# Reading an Interface: A Nanobody Against an Hpt Domain

The target is an Hpt domain-containing protein from *Achromobacter*, and the sequence shown may be only one domain of it. Hpt domains are helical modules that pass phosphoryl groups along bacterial signalling relays. The binder is a nanobody, a single antibody domain that reaches its target mainly through three loops: CDR1, CDR2 and CDR3.

Everything here is computed, not measured: models generated the complexes, and the binding effects were predicted by scoring those modelled interfaces.

Target sequence: LGRTLSELTGIAWESPAATGSAEDLKDGQAILDALRQTFLQSCKASLETLRHAQAQGDTAQLLAELHSLGGALNVFRVHDVARDCSELDQAVRQTGIAANAAAIDRLCDALRQMEQHLPPGT

Starting binder sequence: QVQLVETGGGLVQAGGSLRLSCATSGFIPSMLPPGWYRQAPGKERELVASILPGGNTLYADSVKGRFTISRDNAKNTISLEMNSLKPDDTAVYYCNIFDADTATFNNWGQGTQVTVSS

Residues are numbered sequentially along each chain, not by an antibody numbering scheme.

The target site has three characters. Its middle is nonpolar, built from helix residues such as I31, A34, L35, V75 and F76, with I11 nearby in a loop. One end is acidic, with E23, D24 and D27 around a lone K26. Elsewhere sits a positive charge, R77.

The starting binder mirrors this. Its CDR1 and CDR2 lay M31, P33, L52, P53 and L58 over the nonpolar middle. From CDR3, F98 and F105 reach G28 and I31, while D101 forms a salt bridge with R77. In the framework, R45 forms salt bridges with D24 and D27, and W108 hydrogen-bonds to D24.

Each variant below is built on the best design so far, which we call the template.

## 1. S50→G, L52→M, A103→G

Two swaps fall in CDR2 and one in CDR3. In the template, S50 only grazes the target's I31, L52 rests against A34 and L35, and A103 sits against P16.

With all three swaps on the binder, predicted affinity is greatly decreased relative to the template, which stays as it was. The model does not settle on a reliable pose, so there are no new contacts to interpret. Glycine leaves positions 50 and 103 without side chains, which may loosen the loops, but the three swaps cannot be told apart.

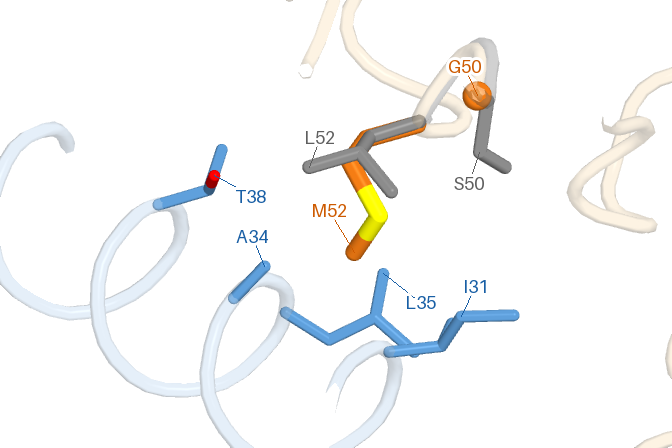
The swaps L52→M and S50→G laid onto the earlier design's pose, with target residues I31, A34, L35 and T38; old side chains are gray, new ones orange and the target's residues blue. Only one of the repeated predictions is pictured each time, with dashes for its possible hydrogen bonds; the text follows the consensus of the predictions, so the two can differ.

## 2. S30→D, L32→Q, P33→L

All three positions lie in CDR1. S30 makes slight contact with the target's V75, L32 has no steady contact, and P33 rests against I31.

Predicted binding after these swaps is stronger, and all three are carried into the template. D30 and Q32 make no steady contact, while L33 now lies against the target's L35. A leucine side chain is nonpolar and flexible, so it plausibly suits this greasy surface, though the gain belongs to the set and not demonstrably to L33.

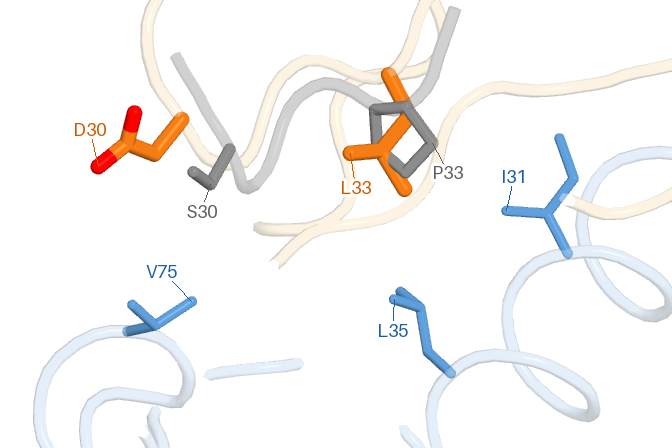
The swaps P33→L and S30→D, with target residues I31, L35 and V75.

## 3. S50→L, A100→G, F105→L

S50 in CDR2 still only grazes I31. In CDR3, A100 lightly meets I11, A12, L32 and L35, and F105 covers D24, D27, G28 and I31.

After these swaps, the binder likely binds much more loosely, and the template is unchanged. Again the model offers no trustworthy pose. The variant changes side-chain size at three places at once, and nothing here shows which change matters.

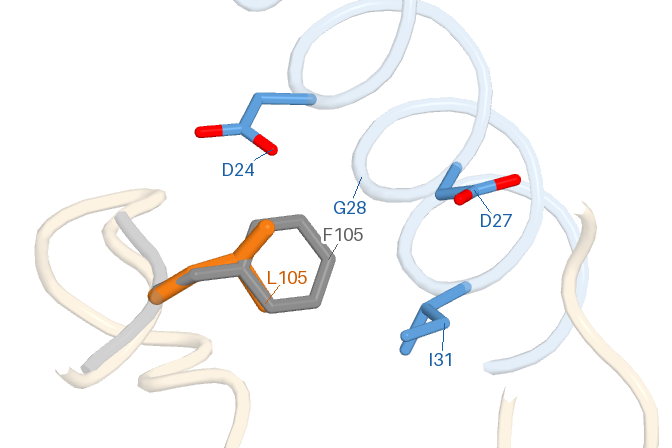
The swap F105→L laid onto the earlier design's pose, with target residues D24, D27, G28 and I31.

## 4. L58→E, F105→K

L58, in CDR2, rests against the target's A34. F105, in CDR3, spans D24, D27, G28 and I31.

If we introduce both swaps, what we expect to see is looser binding, so neither is kept. K105 does form salt bridges with D24 and D27, and the binder's E44 gains one with K26. L47 now meets I31, and the backbones of A100 and A12 hydrogen-bond. Against that, Q39 loses its hydrogen bond to E23, and R45 loses two: one from its backbone to E23, and one from its side chain to E23's backbone. E58 still touches A34, where a charge probably fits poorly against a nonpolar residue. The pair cannot be separated, but new salt bridges alone evidently do not guarantee a better prediction.

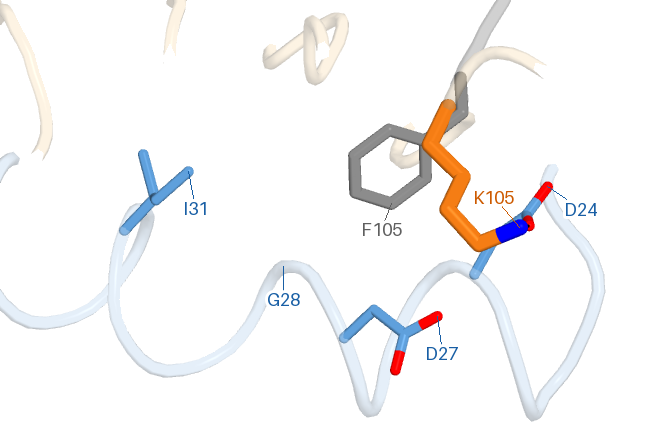
The swap F105→K, with target residues D24, D27, G28 and I31.

## 5. P29→S, Q32→L, D101→E

P29 and Q32, both in CDR1, have no steady contact with the target. D101, in CDR3, forms a salt bridge with R77.

Together these swaps seem to hurt, with a large predicted loss of binding, and the template stands. E101 still lies against R77, but the salt bridge is gone. Elsewhere, L52 leaves A34, P53 leaves F76 and N56 leaves T38. Glutamate keeps aspartate's charge on a longer side chain, and that length may spoil the pairing, although the other two swaps could share the blame.

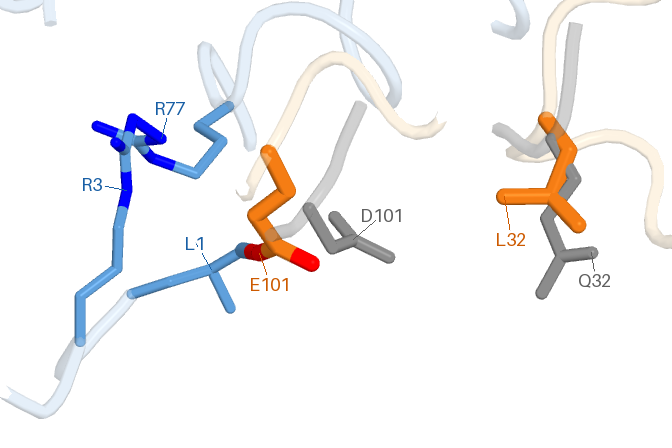
The swaps D101→E and Q32→L, with the old binder laid onto the new pose and target residues L1, R3 and R77.

## 6. M31→L, A100→V

M31, in CDR1, lies against the target's I11, L35 and R77. A100, in CDR3, has only light contact with I11, A12, L32 and L35.

This variant binds the target better, probably, and both swaps join the template. L31 now meets V75 and R77, while V100 rests firmly on I11 and L35. Two contacts disappear: the hydrogen bond from L47's backbone to D27, and P53 against F76. Valine is larger than alanine and still nonpolar, so it may cover I11 and L35 more fully, but the two swaps share the credit.

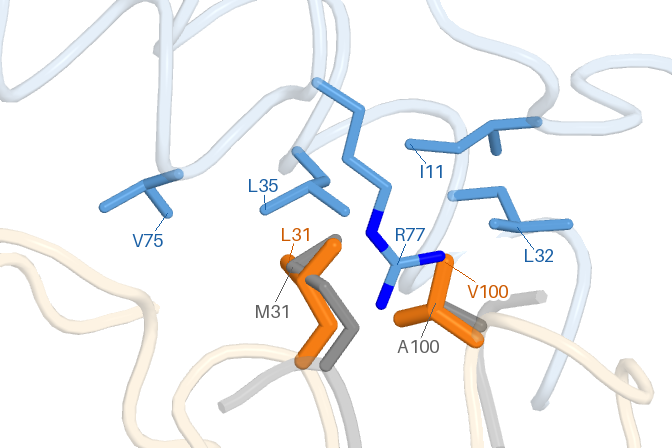
The swaps M31→L and A100→V, with target residues I11, L32, L35, V75 and R77.

## 7. L33→V

This single swap is in CDR1, where the template's L33 rests against the target's L35.

Predicted affinity is decreased relative to the template, which keeps L33. V33 meets I31 instead of L35. L52 picks up L35, but P53 loses V75 and N56 loses T38. Valine is nonpolar too, but shorter; the likely problem is reach, not polarity.

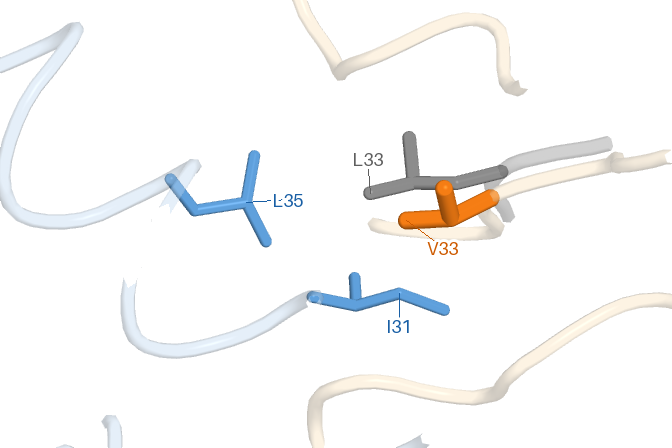
The swap L33→V, with target residues I31 and L35.

## 8. G54→L

G54 sits in CDR2 and has no steady contact with the target.

Predicted binding after the swap is stronger, so L54 enters the template. The new side chain lies against T38, A72 and F76. Around it, L31 gains L35, P53 gains F76 and N56 gains a hydrogen bond to T38. Because this is a lone swap, the improvement is its own: a nonpolar side chain probably covers surface that glycine, having none, leaves open.

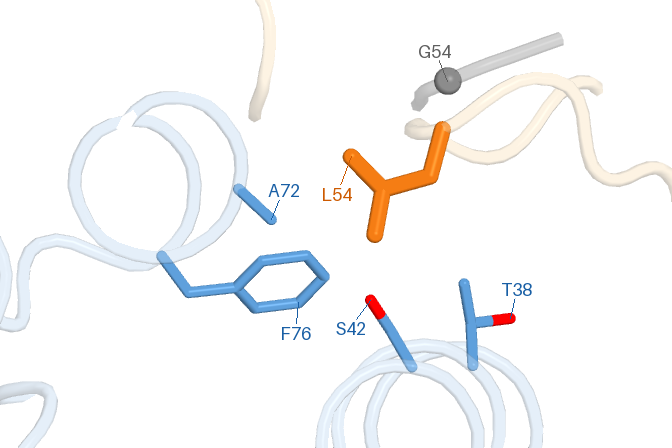
The swap G54→L, with target residues T38, S42, A72 and F76.

## 9. S50→D, F98→I, F105→Y

S50, in CDR2, just brushes I31. In CDR3, F98 lies against G28, I31 and L32, and F105 against D24, D27, G28 and I31.

After these swaps, the binder likely binds far more loosely, and none is retained. The model again finds no dependable pose. F98→I gives up an aromatic ring and S50→D adds a charge; either might matter, but this variant cannot say which.

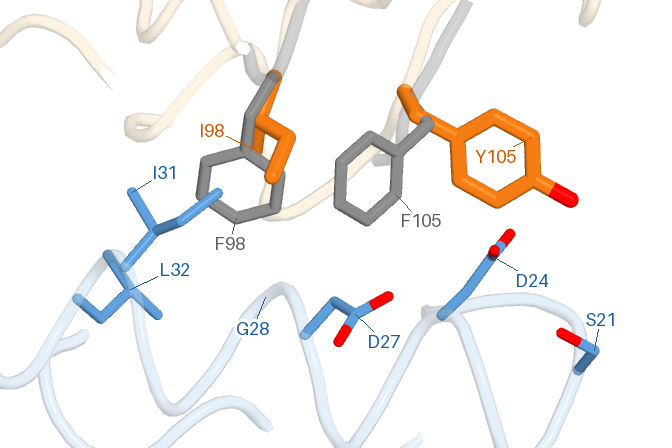
The swaps F105→Y and F98→I laid onto the earlier design's pose, with target residues S21, D24, D27, G28, I31 and L32.

## 10. L31→V

In the template, L31 of CDR1 rests against the target's L35 and R77.

If we introduce this swap, looser binding is what the prediction shows, and L31 stays. V31 keeps only a faint touch on R77. Several contacts appear elsewhere: Q39 hydrogen-bonds to E23, R45's backbone does so to K26, and L52 meets L35. L54 and N56, however, lose contacts with T38. Valine's shorter side chain probably cannot cover what leucine does.

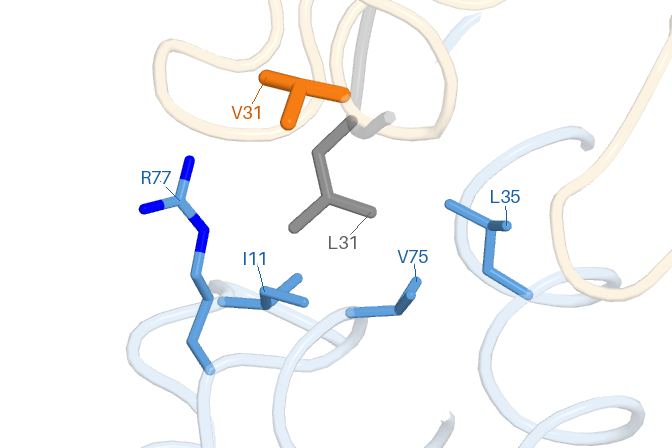
The swap L31→V, with target residues I11, L35, V75 and R77.

## 11. P53→D

P53, in CDR2, touches three nonpolar target residues: L35, V75 and F76.

The swap seems to do nothing to predicted binding, and the template keeps P53. D53 still lies against V75 and F76, though not L35. L31 shifts as well, gaining F76 and losing L35. A charged residue would not be an obvious match for this surface; perhaps the surviving contacts are enough to offset the mismatch.

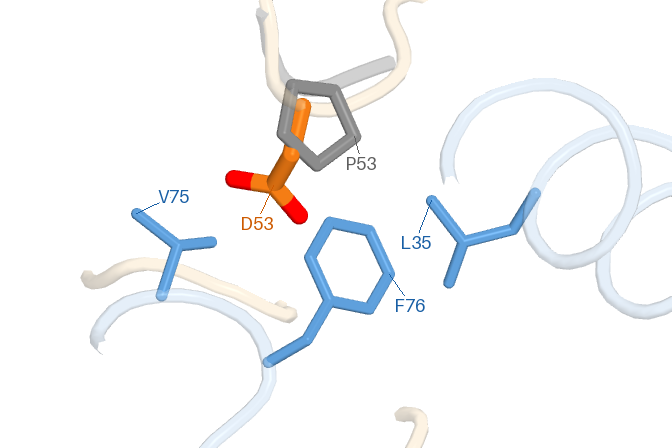
The swap P53→D, with target residues L35, V75 and F76.

## 12. F98→G

F98, in CDR3, rests against the target's G28, I31 and L32.

This variant binds the target much worse, probably, so F98 remains. G98 has no steady contact. L31 gains I11, L33 gains I31, and E44 forms a salt bridge with K26, yet R45 loses both its hydrogen bonds to E23 and its packing there. The swap stands alone, so the loss traces to it: removing a large nonpolar ring likely leaves a gap that the gains do not fill.

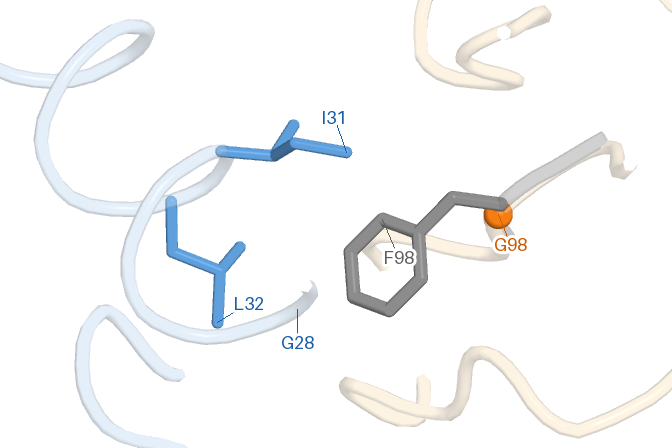
The swap F98→G, with target residues G28, I31 and L32.

## 13. D30→T, L31→F

Both positions are in CDR1. D30 makes slight contact with V75, and L31 rests against L35 and R77.

Predicted affinity is decreased relative to the template, which is left alone. T30 touches V75 as lightly as before. F31 reaches I11, V75, F76 and R77, but no longer L35. R45's backbone gains a hydrogen bond to K26 and L54 gains V75, while P53 loses both V75 and F76. The bulkier ring may crowd P53 off its place, though D30→T came along too.

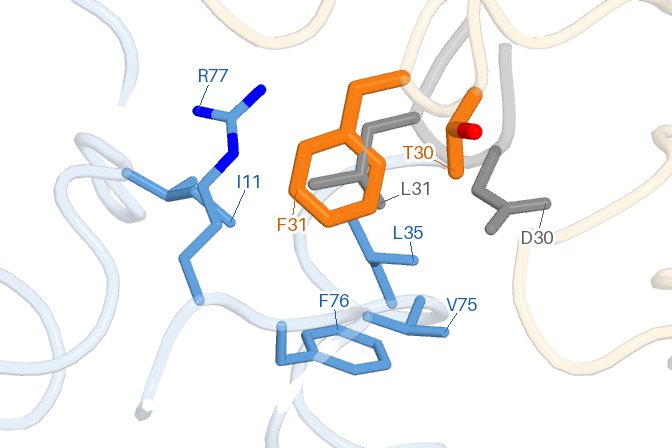
The swaps L31→F and D30→T, with target residues I11, L35, V75, F76 and R77.

## 14. L54→V, D101→I

L54, in CDR2, covers T38, A72 and F76. D101, in CDR3, holds its salt bridge with R77.

Predicted binding after the two swaps is weaker, and neither is adopted. V54 meets A72 and V75, and I101 lies against R77 without a charge to pair with it. R45's backbone gains a hydrogen bond to K26, but L31 loses L35 and N56 loses its hydrogen bond to T38. The missing salt bridge is a likely contributor, as is valine's shorter reach; the variant does not separate them.

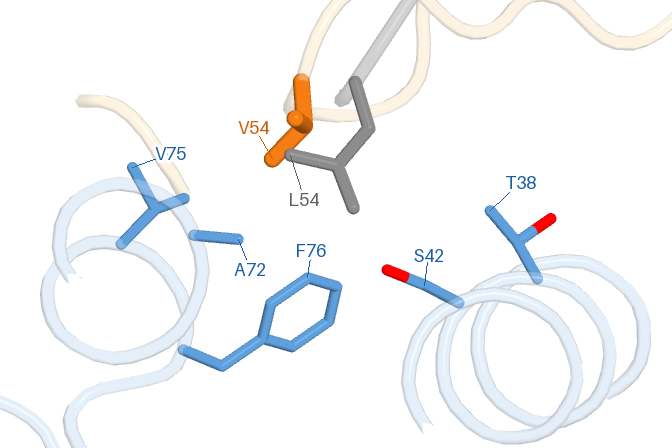
The swap L54→V, with target residues T38, S42, A72, V75 and F76.

## 15. F105→G

F105, in CDR3, covers D24, D27, G28 and I31, a broad set of contacts for one side chain.

After the swap, the binder likely binds as before, and the template keeps F105. G105 makes no steady contact. L47 gains I31, but Y37 loses D27 and R45 loses both hydrogen bonds to E23. The contacts do not explain why so much can vanish at so little predicted cost. They do caution us against equating the number of contacts with importance.

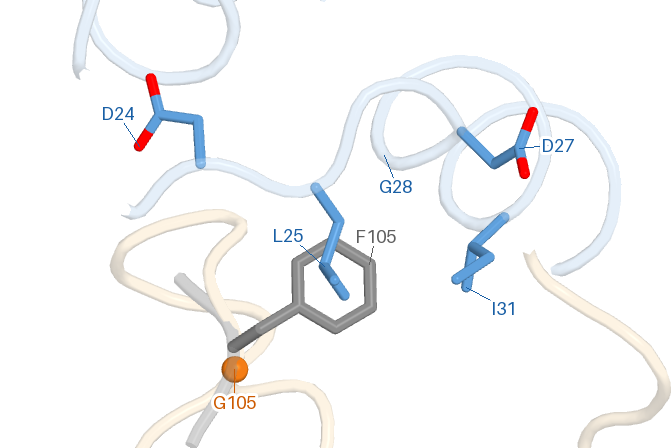
The swap F105→G, with target residues D24, L25, D27, G28 and I31.

## 16. P53→L

We return to P53 in CDR2, which rests against L35, V75 and F76.

If we introduce leucine here, we should see looser binding, according to the prediction, so P53 stays. L53 touches the same three residues, and E44 even gains a salt bridge with K26. L31 loses L35, but that also happens with P53→D, which is predicted to bind about equally. The contacts therefore leave this result unexplained.

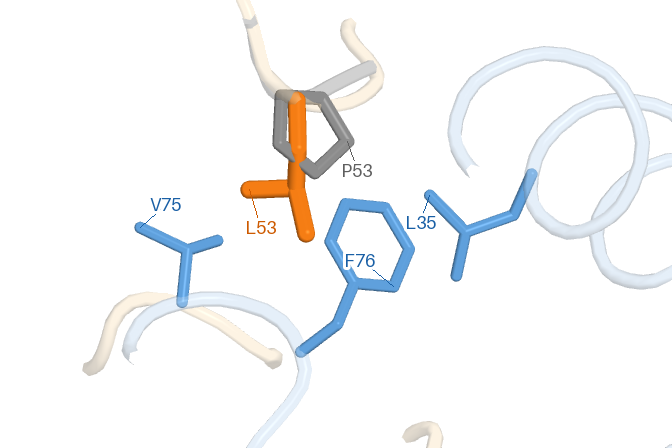
The swap P53→L, with target residues L35, V75 and F76.

## 17. D101→T

D101, in CDR3, forms the salt bridge with the target's R77.

The swap seems to hurt predicted binding, and D101 is retained. T101 makes only faint contact with G10, and L31 loses L35. Threonine is polar but uncharged, so it cannot replace the salt bridge, which is the likeliest reason for the drop.

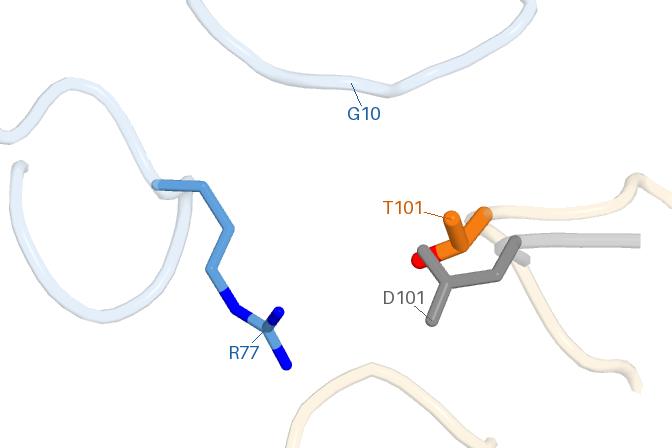
The swap D101→T, with target residues G10 and R77.

## The final design

The best design is the template that emerged from G54→L. It carries S30→D, M31→L, L32→Q, P33→L, G54→L and A100→V, and is predicted to bind far better than the starting binder, with a confidently modelled interface.

Final binder sequence: QVQLVETGGGLVQAGGSLRLSCATSGFIPDLQLPGWYRQAPGKERELVASILPLGNTLYADSVKGRFTISRDNAKNTISLEMNSLKPDDTAVYYCNIFDVDTATFNNWGQGTQVTVSS

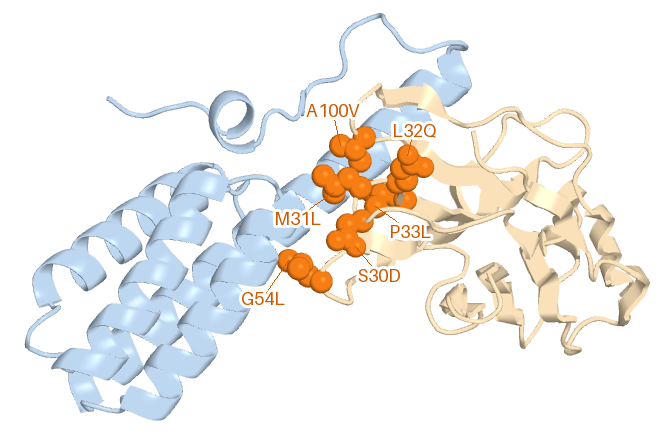
The whole final complex, with the target in pale blue, the binder in pale orange and the side chains that differ from the start shown as orange spheres.

## What this target wants from a binder

The predictions favor nonpolar side chains of the right length over the target's middle. At position 31, leucine is preferred to valine, and phenylalanine did no better in a paired variant. At 33, leucine again beats valine. At 54, leucine clearly improves on glycine, and valine looks weaker, though it was tried only alongside a change at 101. Valine at 100 is promising, but its credit is shared with L31.

In CDR3, F98 is the clearest anchor: it needs a large nonpolar side chain, and glycine there is very costly. D101 should stay an aspartate facing R77. Threonine alone weakens the prediction, and glutamate and isoleucine both appear in weaker variants.

Other positions call for restraint. P53 tolerates aspartate but not leucine, so added greasiness is not always a gain. F105 touches much, yet glycine replaces it without predicted loss; its other replacements came in company and settle little. Every variant that altered S50 fared far worse, always with other swaps, so leaving it alone is prudent but unproven. A charge at 58 is also suspect, on the evidence of one paired variant.

At the acidic end, R45 and W108 supply charge pairing and hydrogen bonding. They were never varied, so their importance is inferred from contacts alone. Overall, the predictions favor filling the nonpolar middle with well-sized side chains, keeping F98 and D101, and avoiding swaps that shorten a side chain or remove a paired charge.